Mutations in a minibinder against a GNAT family acetyltransferase

The target was an acetyltransferase (GNAT) family protein from Umboniibacter.

Target sequence: MSEAVTVYYLAIESADFVAVSSQPEGCEIKQSTQSVGALNAFFYRWVGADWGWTDKLELTSEQWQTHAEGCELWIIYDRGTPAGYFELATEKGVTDLQYFGLAPHAVGRGLGKFALEFAIAQGLLRSPKLTVNTCTWDHPAALPNYLARGFKPLYQEVEQRE

Starting binder sequence: DERDEFEKLFERIFEALKEFFNNDQARDFLELLEQRFEQFLENFDDLEDAERFLKFFARIMELFFKNDDAYEEFLEVFRRAWEELD

Backbone model:
Amino acid sequence: MSEAVTVYYLAIESADFVAVSSQPEGCEIKQSTQSVGALNAFFYRWVGADWGWTDKLELTSEQWQTHAEGCELWIIYDRGTPAGYFELATEKGVTDLQYFGLAPHAVGRGLGKFALEFAIAQGLLRSPKLTVNTCTWDHPAALPNYLARGFKPLYQEVEQRE
Amino acid sequence: DERDEFEKLFERIFEALKEFFNNDQARDFLELLEQRFEQFLENFDDLEDAERFLKFFARIMELFFKNDDAYEEFLEVFRRAWEELD
Repeated sequence: MSEAVTVYYLAIESADFVAVSSQPEGCEIKQSTQSVGALNAFFYRWVGADWGWTDKLELTSEQWQTHAEGCELWIIYDRGTPAGYFELATEKGVTDLQYFGLAPHAVGRGLGKFALEFAIAQGLLRSPKLTVNTCTWDHPAALPNYLARGFKPLYQEVEQRE
Repeated sequence: DERDEFEKLFERIFEALKEFFNNDQARDFLELLEQRFEQFLENFDDLEDAERFLKFFARIMELFFKNDDAYEEFLEVFRRAWEELD
């Protein structure tokens, strides 16, 4: 039998944004300005491995390139080593934080708070409203971290996953 | 009116940003910020809402520019602009 997964859909507006983090020493966050689907695919597999990110594992190189052309890829560095990423996609005046996460070696090293606040700020520069979703398979701190930065619940859905 | 007063205030802040932060990354930021400000003005409500927009803006400046040499000079311009809003 498949397993039930709750997916939370959240949104944040500029007035509710909470940012208190200082940039960790050695932490840099940079946009990858050329669309290279192989980079998106690499980060998706690397970051998502422990959290059940499976829906894009079978995409072809061409499909990954199309995905990359529809969003902004931002890479989180820790002292020069890639440590995670996020993607922003803006459509019809609303920006979605499509993926956000740290690589396994970087989890628990104090990067996540600043990186998340940075990502939300980048999203809110692009539109008055930023959306994100997270599910019960993600890191248990994910939902609390979004709420602490001012995300508000919109609705939730229950999905059946293998 | 309050909208026009805030528009003039923010335009002074925006010109100061262009003066203090003159590089390619800052240019992209300024373009996005200008668009976001225009969207805010289209839905302008009152000065309390304008103060929330300025607080949002200040948080963004801190996240993105606090390590820039010009950041402290910008903060002084921003602080004076904030006082005029009252």

All structures and effects described here came from computation, and none was measured in an experiment.

Design 1. The mutation Q39I, in the binder's second helix, ranked higher than the starting design. Both glutamine and isoleucine rested against Pro128 in a target loop, while elsewhere the binder's Leu63 lost contact with target Phe17. A proline ring offers a largely nonpolar surface, which probably suited a hydrocarbon side chain better than an amide. This design became the baseline.

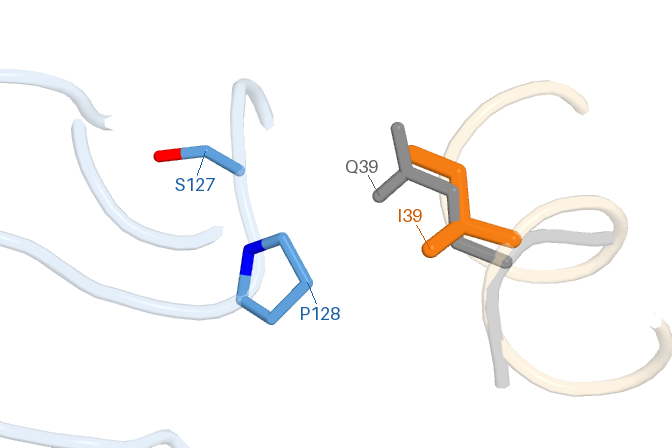
Q39I beside target Ser127 and Pro128, with the old side chain in gray, the new one in orange and target residues in blue. The close-ups each come from a single predicted structure, whose polar contacts are dashed; the text follows the consensus of the predictions, so the two can differ.

Design 2. I60V, in the third helix, was predicted to boost binding. Ile60 had lain against target Phe17 and Ala121, whereas the shorter valine only grazed Ala121 and Leu125. The binder's neighboring Arg59 gained contact with Phe17. Removing one carbon may have let the helix settle more comfortably, although the contacts did not clearly explain the gain. Val60 was carried forward.

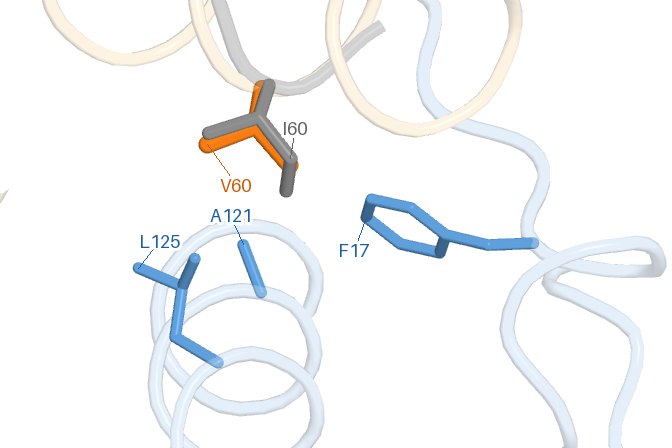
I60V with target Phe17, Ala121 and Leu125.

Design 3. D45R+R59N+F64I gave a poorer predicted binder than the baseline. Loop position 45 had no lasting contact with the target in either form, and position 59 exchanged target Phe17 for Ala19. Phe64, on the third helix, had covered target Phe118, Ala121, Gln122 and Leu125, but isoleucine merely brushed three of them. That loss was a plausible cause, though the mutations were not separated, and new contacts from the binder's Val60 and Asn67 did not make up the difference.

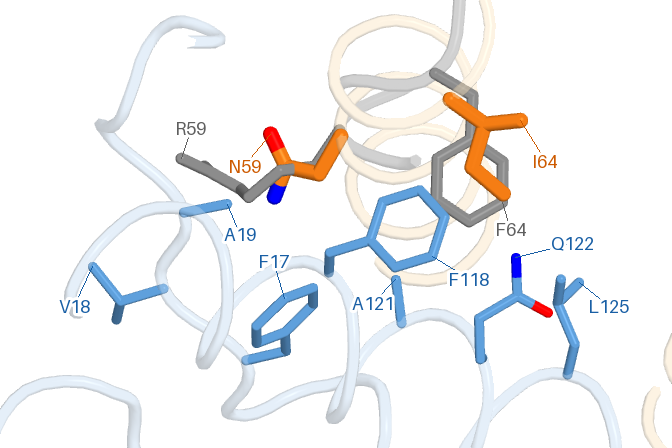
F64I and R59N with target Phe17, Ala19, Phe118, Ala121, Gln122 and Leu125.

Design 4. With F64T alone, the design ranked lower. Threonine formed a hydrogen bond to target Gln122 but gave up the ring's broad contact with the target helix. The binder's Leu33, Val60 and Leu63 picked up contacts around the same patch, while Arg59 lost Phe17. A small polar group apparently could not replace an aromatic face on this mostly hydrophobic surface, and Phe64 was retained.

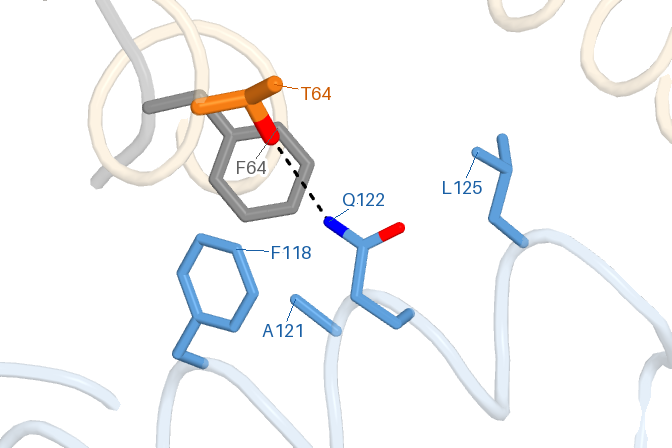
F64T with target Phe118, Ala121, Gln122 and Leu125.

Design 5. F56A was predicted to diminish binding sharply. In the baseline, Phe56 of the third helix sat against target Ser14, Phe17 and Leu124, bridging two segments far apart in sequence. With alanine, the complex could not be modelled reliably. The ring therefore seemed to be an anchor that a methyl group was too small to replace.

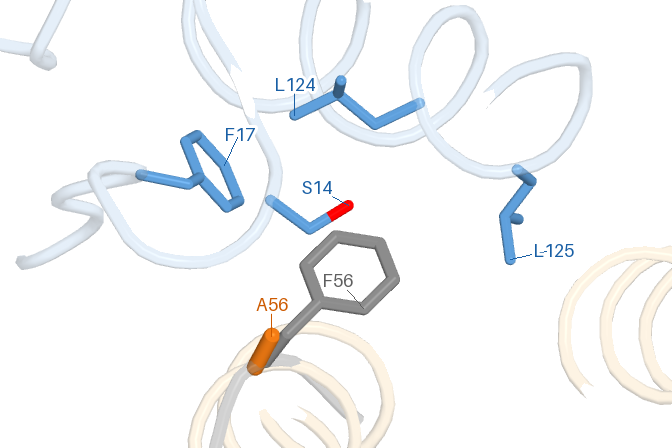
F56A, laid onto the baseline pose, with target Ser14, Phe17, Leu124 and Leu125.

Design 6. The combination I39V+F56L+L63F ranked far lower, and no dependable binding arrangement emerged. It shortened the side chain facing target Pro128, removed the ring at position 56, and enlarged Leu63, which had touched target Phe114 and Glu117. Losing Phe56 may have been enough, given design 5, but crowding at position 63 could also have contributed. The baseline stood.

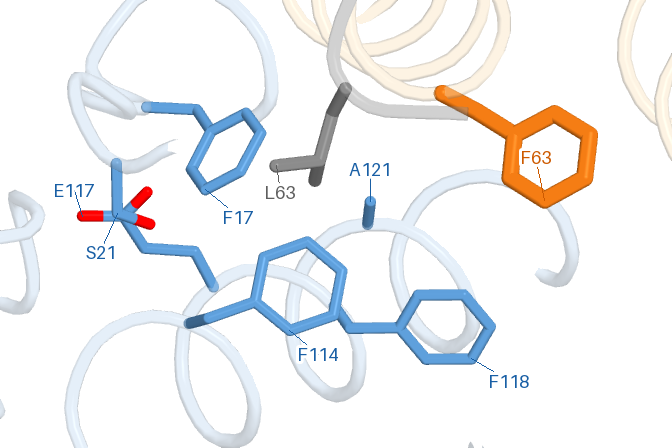
L63F, laid onto the baseline pose, with target Phe17, Phe114, Glu117, Phe118 and Ala121.

Design 7. Q25K+E62K+L63V was a better predicted binder. Position 25, in the second helix, stayed clear of the target. On the third helix, Lys62 donated a hydrogen bond to the backbone of target Ala19, which the glutamate had not engaged. Val63 kept leucine's contacts with Phe114 and Glu117 and added Phe17 and Phe118, suggesting that a compact side chain nested better among these rings. The binder's Val60 also reached Ala121, and its Asn67 hydrogen-bonded to Gln23. Credit could not be divided among the mutations, and all three entered the baseline.

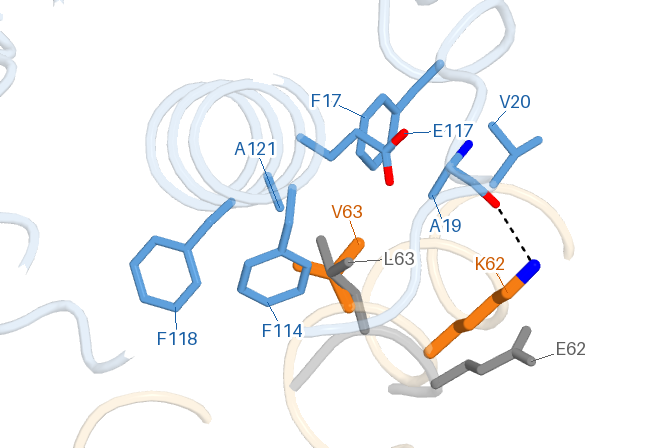
L63V and E62K with target Phe17, Ala19, Phe114, Glu117 and Phe118.

Design 8. The reversion I39Q ranked lower than the baseline. Glutamine still met target Pro128, so the difference presumably lay in the quality of that contact. As in design 1, the nonpolar side chain was favored, and Ile39 stayed.

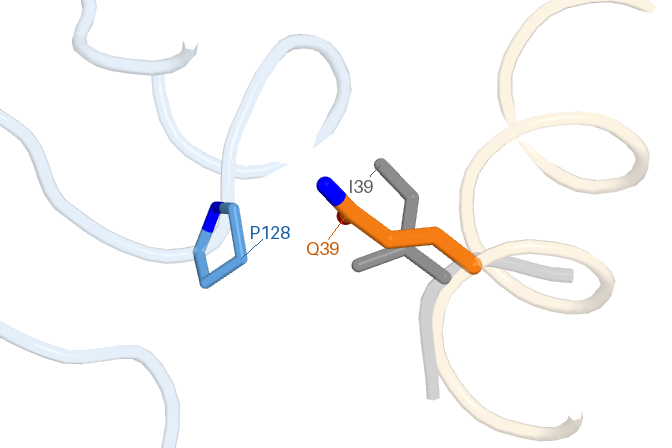
I39Q beside target Pro128.

Design 9. Together, K18R+R59N+K66N were predicted to diminish binding. Position 18, in the first helix, was away from the interface. Arg59 had simply leaned on target Phe17, whereas Asn59 lay along Phe17, Val18 and Ala19 and formed hydrogen bonds to the backbone of the first and last. Loop residue 66 traded a glancing contact with Ser22 for a hydrogen bond to Gln23, and the binder's Lys55 bonded to the backbone of Ala15. However, binder Leu32 lost Arg126 and Val63 lost Phe114. The added polar contacts may have come at the expense of fit elsewhere, and the set was not kept.

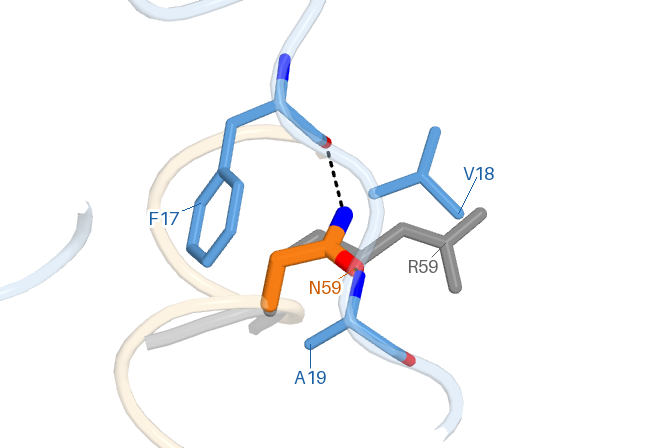
R59N with target Phe17, Val18 and Ala19.

Design 10. R36V, in the second helix, made a much poorer predicted binder. Arg36 had formed hydrogen bonds to target Ser14 and the backbone of Leu124 while lying against Leu125, Ser127 and Pro128. Valine had neither the reach nor the side-chain donors to do this, and the binder adopted a different pose, with Val36 touching target Pro82. The arginine evidently helped fix the binder's position.

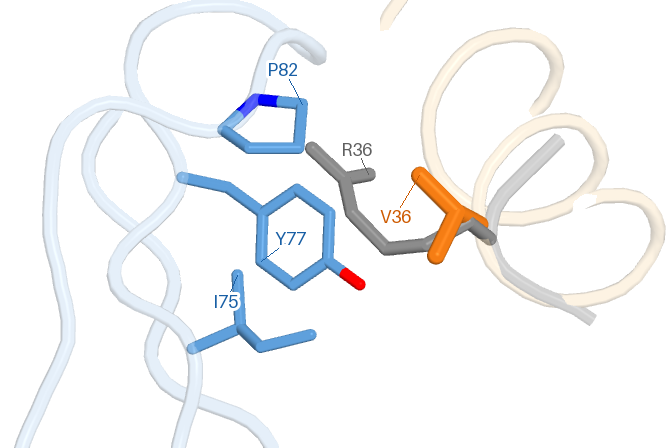
R36V with target Ile75, Tyr77 and Pro82, the old binder being laid onto the new pose.

Design 11. I39Q+R52Q+K62G left the ranking essentially unchanged. Gln39 only skimmed target Ser127 and Pro128, and Gln52, in the third helix, made lighter contact with Ala15 than arginine had. Gly62 lost the hydrogen bond to Ala19, and binder Val63 lost Glu117. These thinner contacts did not explain the even result. Since I39Q alone had ranked lower, another mutation may have offset it. The baseline was kept.

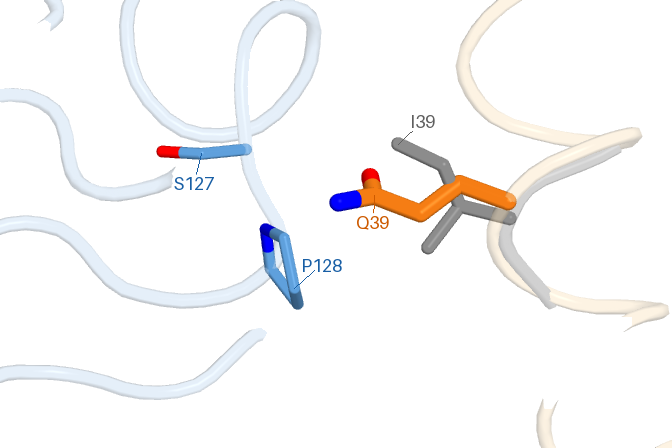
I39Q beside target Ser127 and Pro128.

Design 12. A large drop in predicted binding followed F29L+R59N+F64V. Leu29, in the second helix, preserved phenylalanine's contact with target Leu125, and Asn59 touched Phe17 and Ala19. Val64, however, retained only Phe118 of the ring's four partners. Binder Leu33 gained Leu125, but Leu32 lost Arg126, Val63 lost Phe17 and Asn67 lost its bond to Gln23. The result fitted a need for a large side chain at position 64, without ruling out costs from the other mutations.

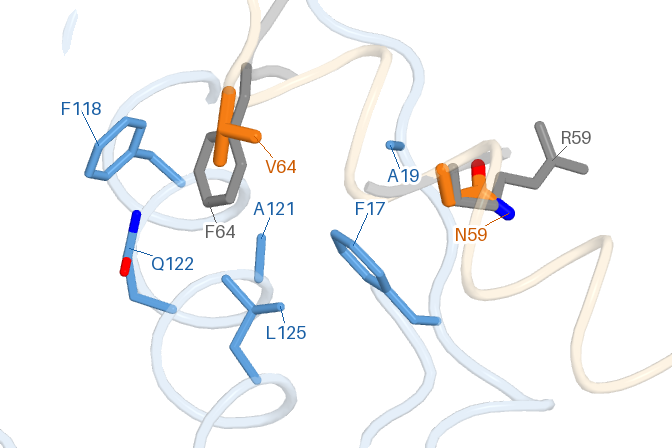
F64V and R59N with target Phe17, Ala19, Phe118, Ala121, Gln122 and Leu125.

Design 13. E38A made no appreciable difference to predicted binding. Although this second-helix position lay next to Ile39, neither glutamate nor alanine engaged the target, which probably explained the tolerance. Binder Val63 again lost Glu117 with no evident penalty. The mutation was not adopted.

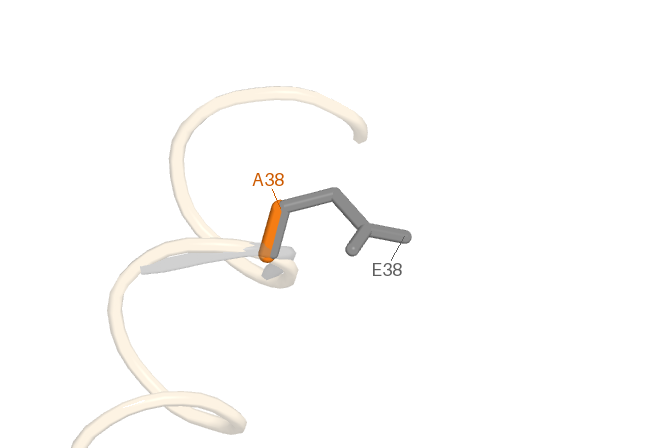
E38A, with no target residue near enough to be drawn.

Design 14. F29E+L33I+F56Y ranked far lower and yielded no trustworthy model of the complex. Phe29 had rested on target Leu125, with Leu33 just reaching the same residue, so glutamate would have brought a charge to a hydrophobic contact. Tyrosine would have added a hydroxyl where Phe56 met target Ser14, Phe17 and Leu124. Either could have been disruptive, but neither was tested alone, and the baseline remained.

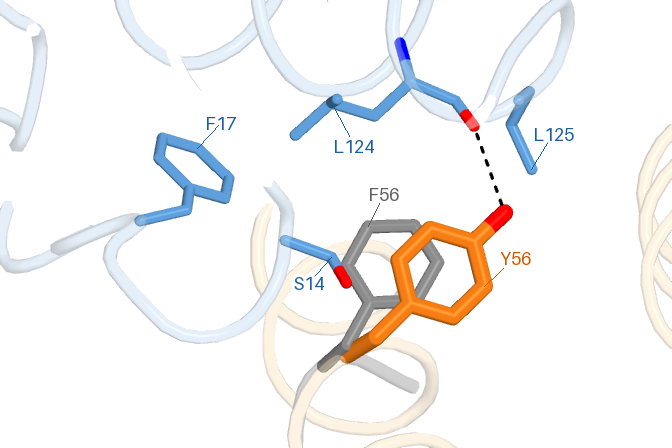
F56Y with target Ser14, Phe17, Leu124 and Leu125.

Design 15. R52A+R59N+A81L was predicted to boost binding. Ala52 kept only a faint contact with target Ala15, and position 81, in the fourth helix, stayed off the interface. Asn59 again followed Phe17, Val18 and Ala19 and made two backbone hydrogen bonds, a role suited to a short amide. Binder Lys62 added side-chain contact with Ala19, while Val60 lost Ala121. R59N had previously appeared in lower-ranking designs, twice with a replacement of Phe64 and once with these same bonds, so its worth may have depended on the accompanying mutations. All three were kept.

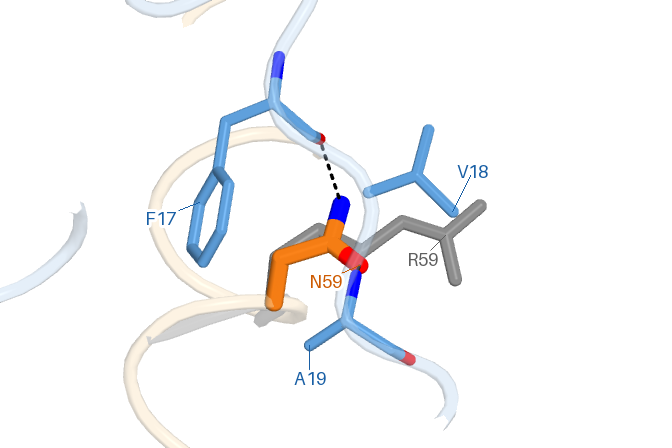
R59N with target Phe17, Val18 and Ala19.

Design 15 was the best overall and ranked far higher than the starting binder, with a confidently predicted interface. It carried Q25K+Q39I+R52A+R59N+I60V+E62K+L63V+A81L.

Final binder sequence: DERDEFEKLFERIFEALKEFFNNDKARDFLELLEQRFEIFLENFDDLEDAEAFLKFFANVMKVFFKNDDAYEEFLEVFRRLWEELD

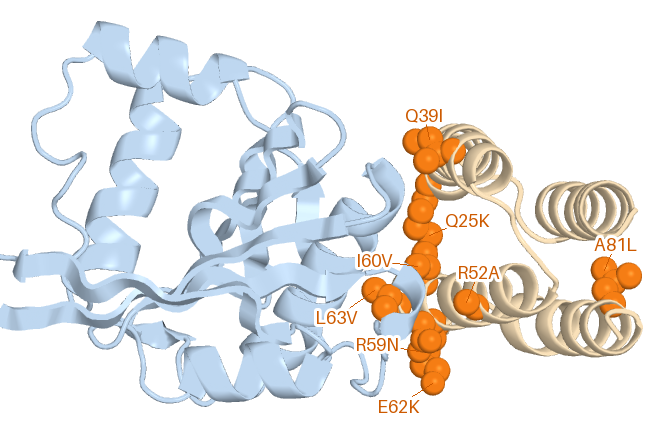
The final complex, with the target in pale blue, the binder in pale orange and side chains that differ from the start as orange spheres.

For this target, the predictions favored a hydrophobic center with polar contacts at its edges. Binder Phe56, against target Ser14 and Leu124, and Phe64, across Phe118, Ala121, Gln122 and Leu125, appeared to be the aromatic anchors. Arg36 supplied a long hydrogen-bond donor for Ser14 and the Leu124 backbone. Compact valines were favored at positions 60 and 63, near target Phe17, as was isoleucine at 39 against Pro128, while Phe29 and Leu32 gave Leu125 nonpolar cover. Asn59 and Lys62 bonded to the target backbone at Phe17 and Ala19, although the evidence for them, as for Val63, came only from combined mutations. The predictions argued against shrinking Phe56, Phe64 or Arg36, against trading hydrophobic coverage for an extra hydrogen bond and, less certainly, against placing charged or polar groups at positions 29 and 56.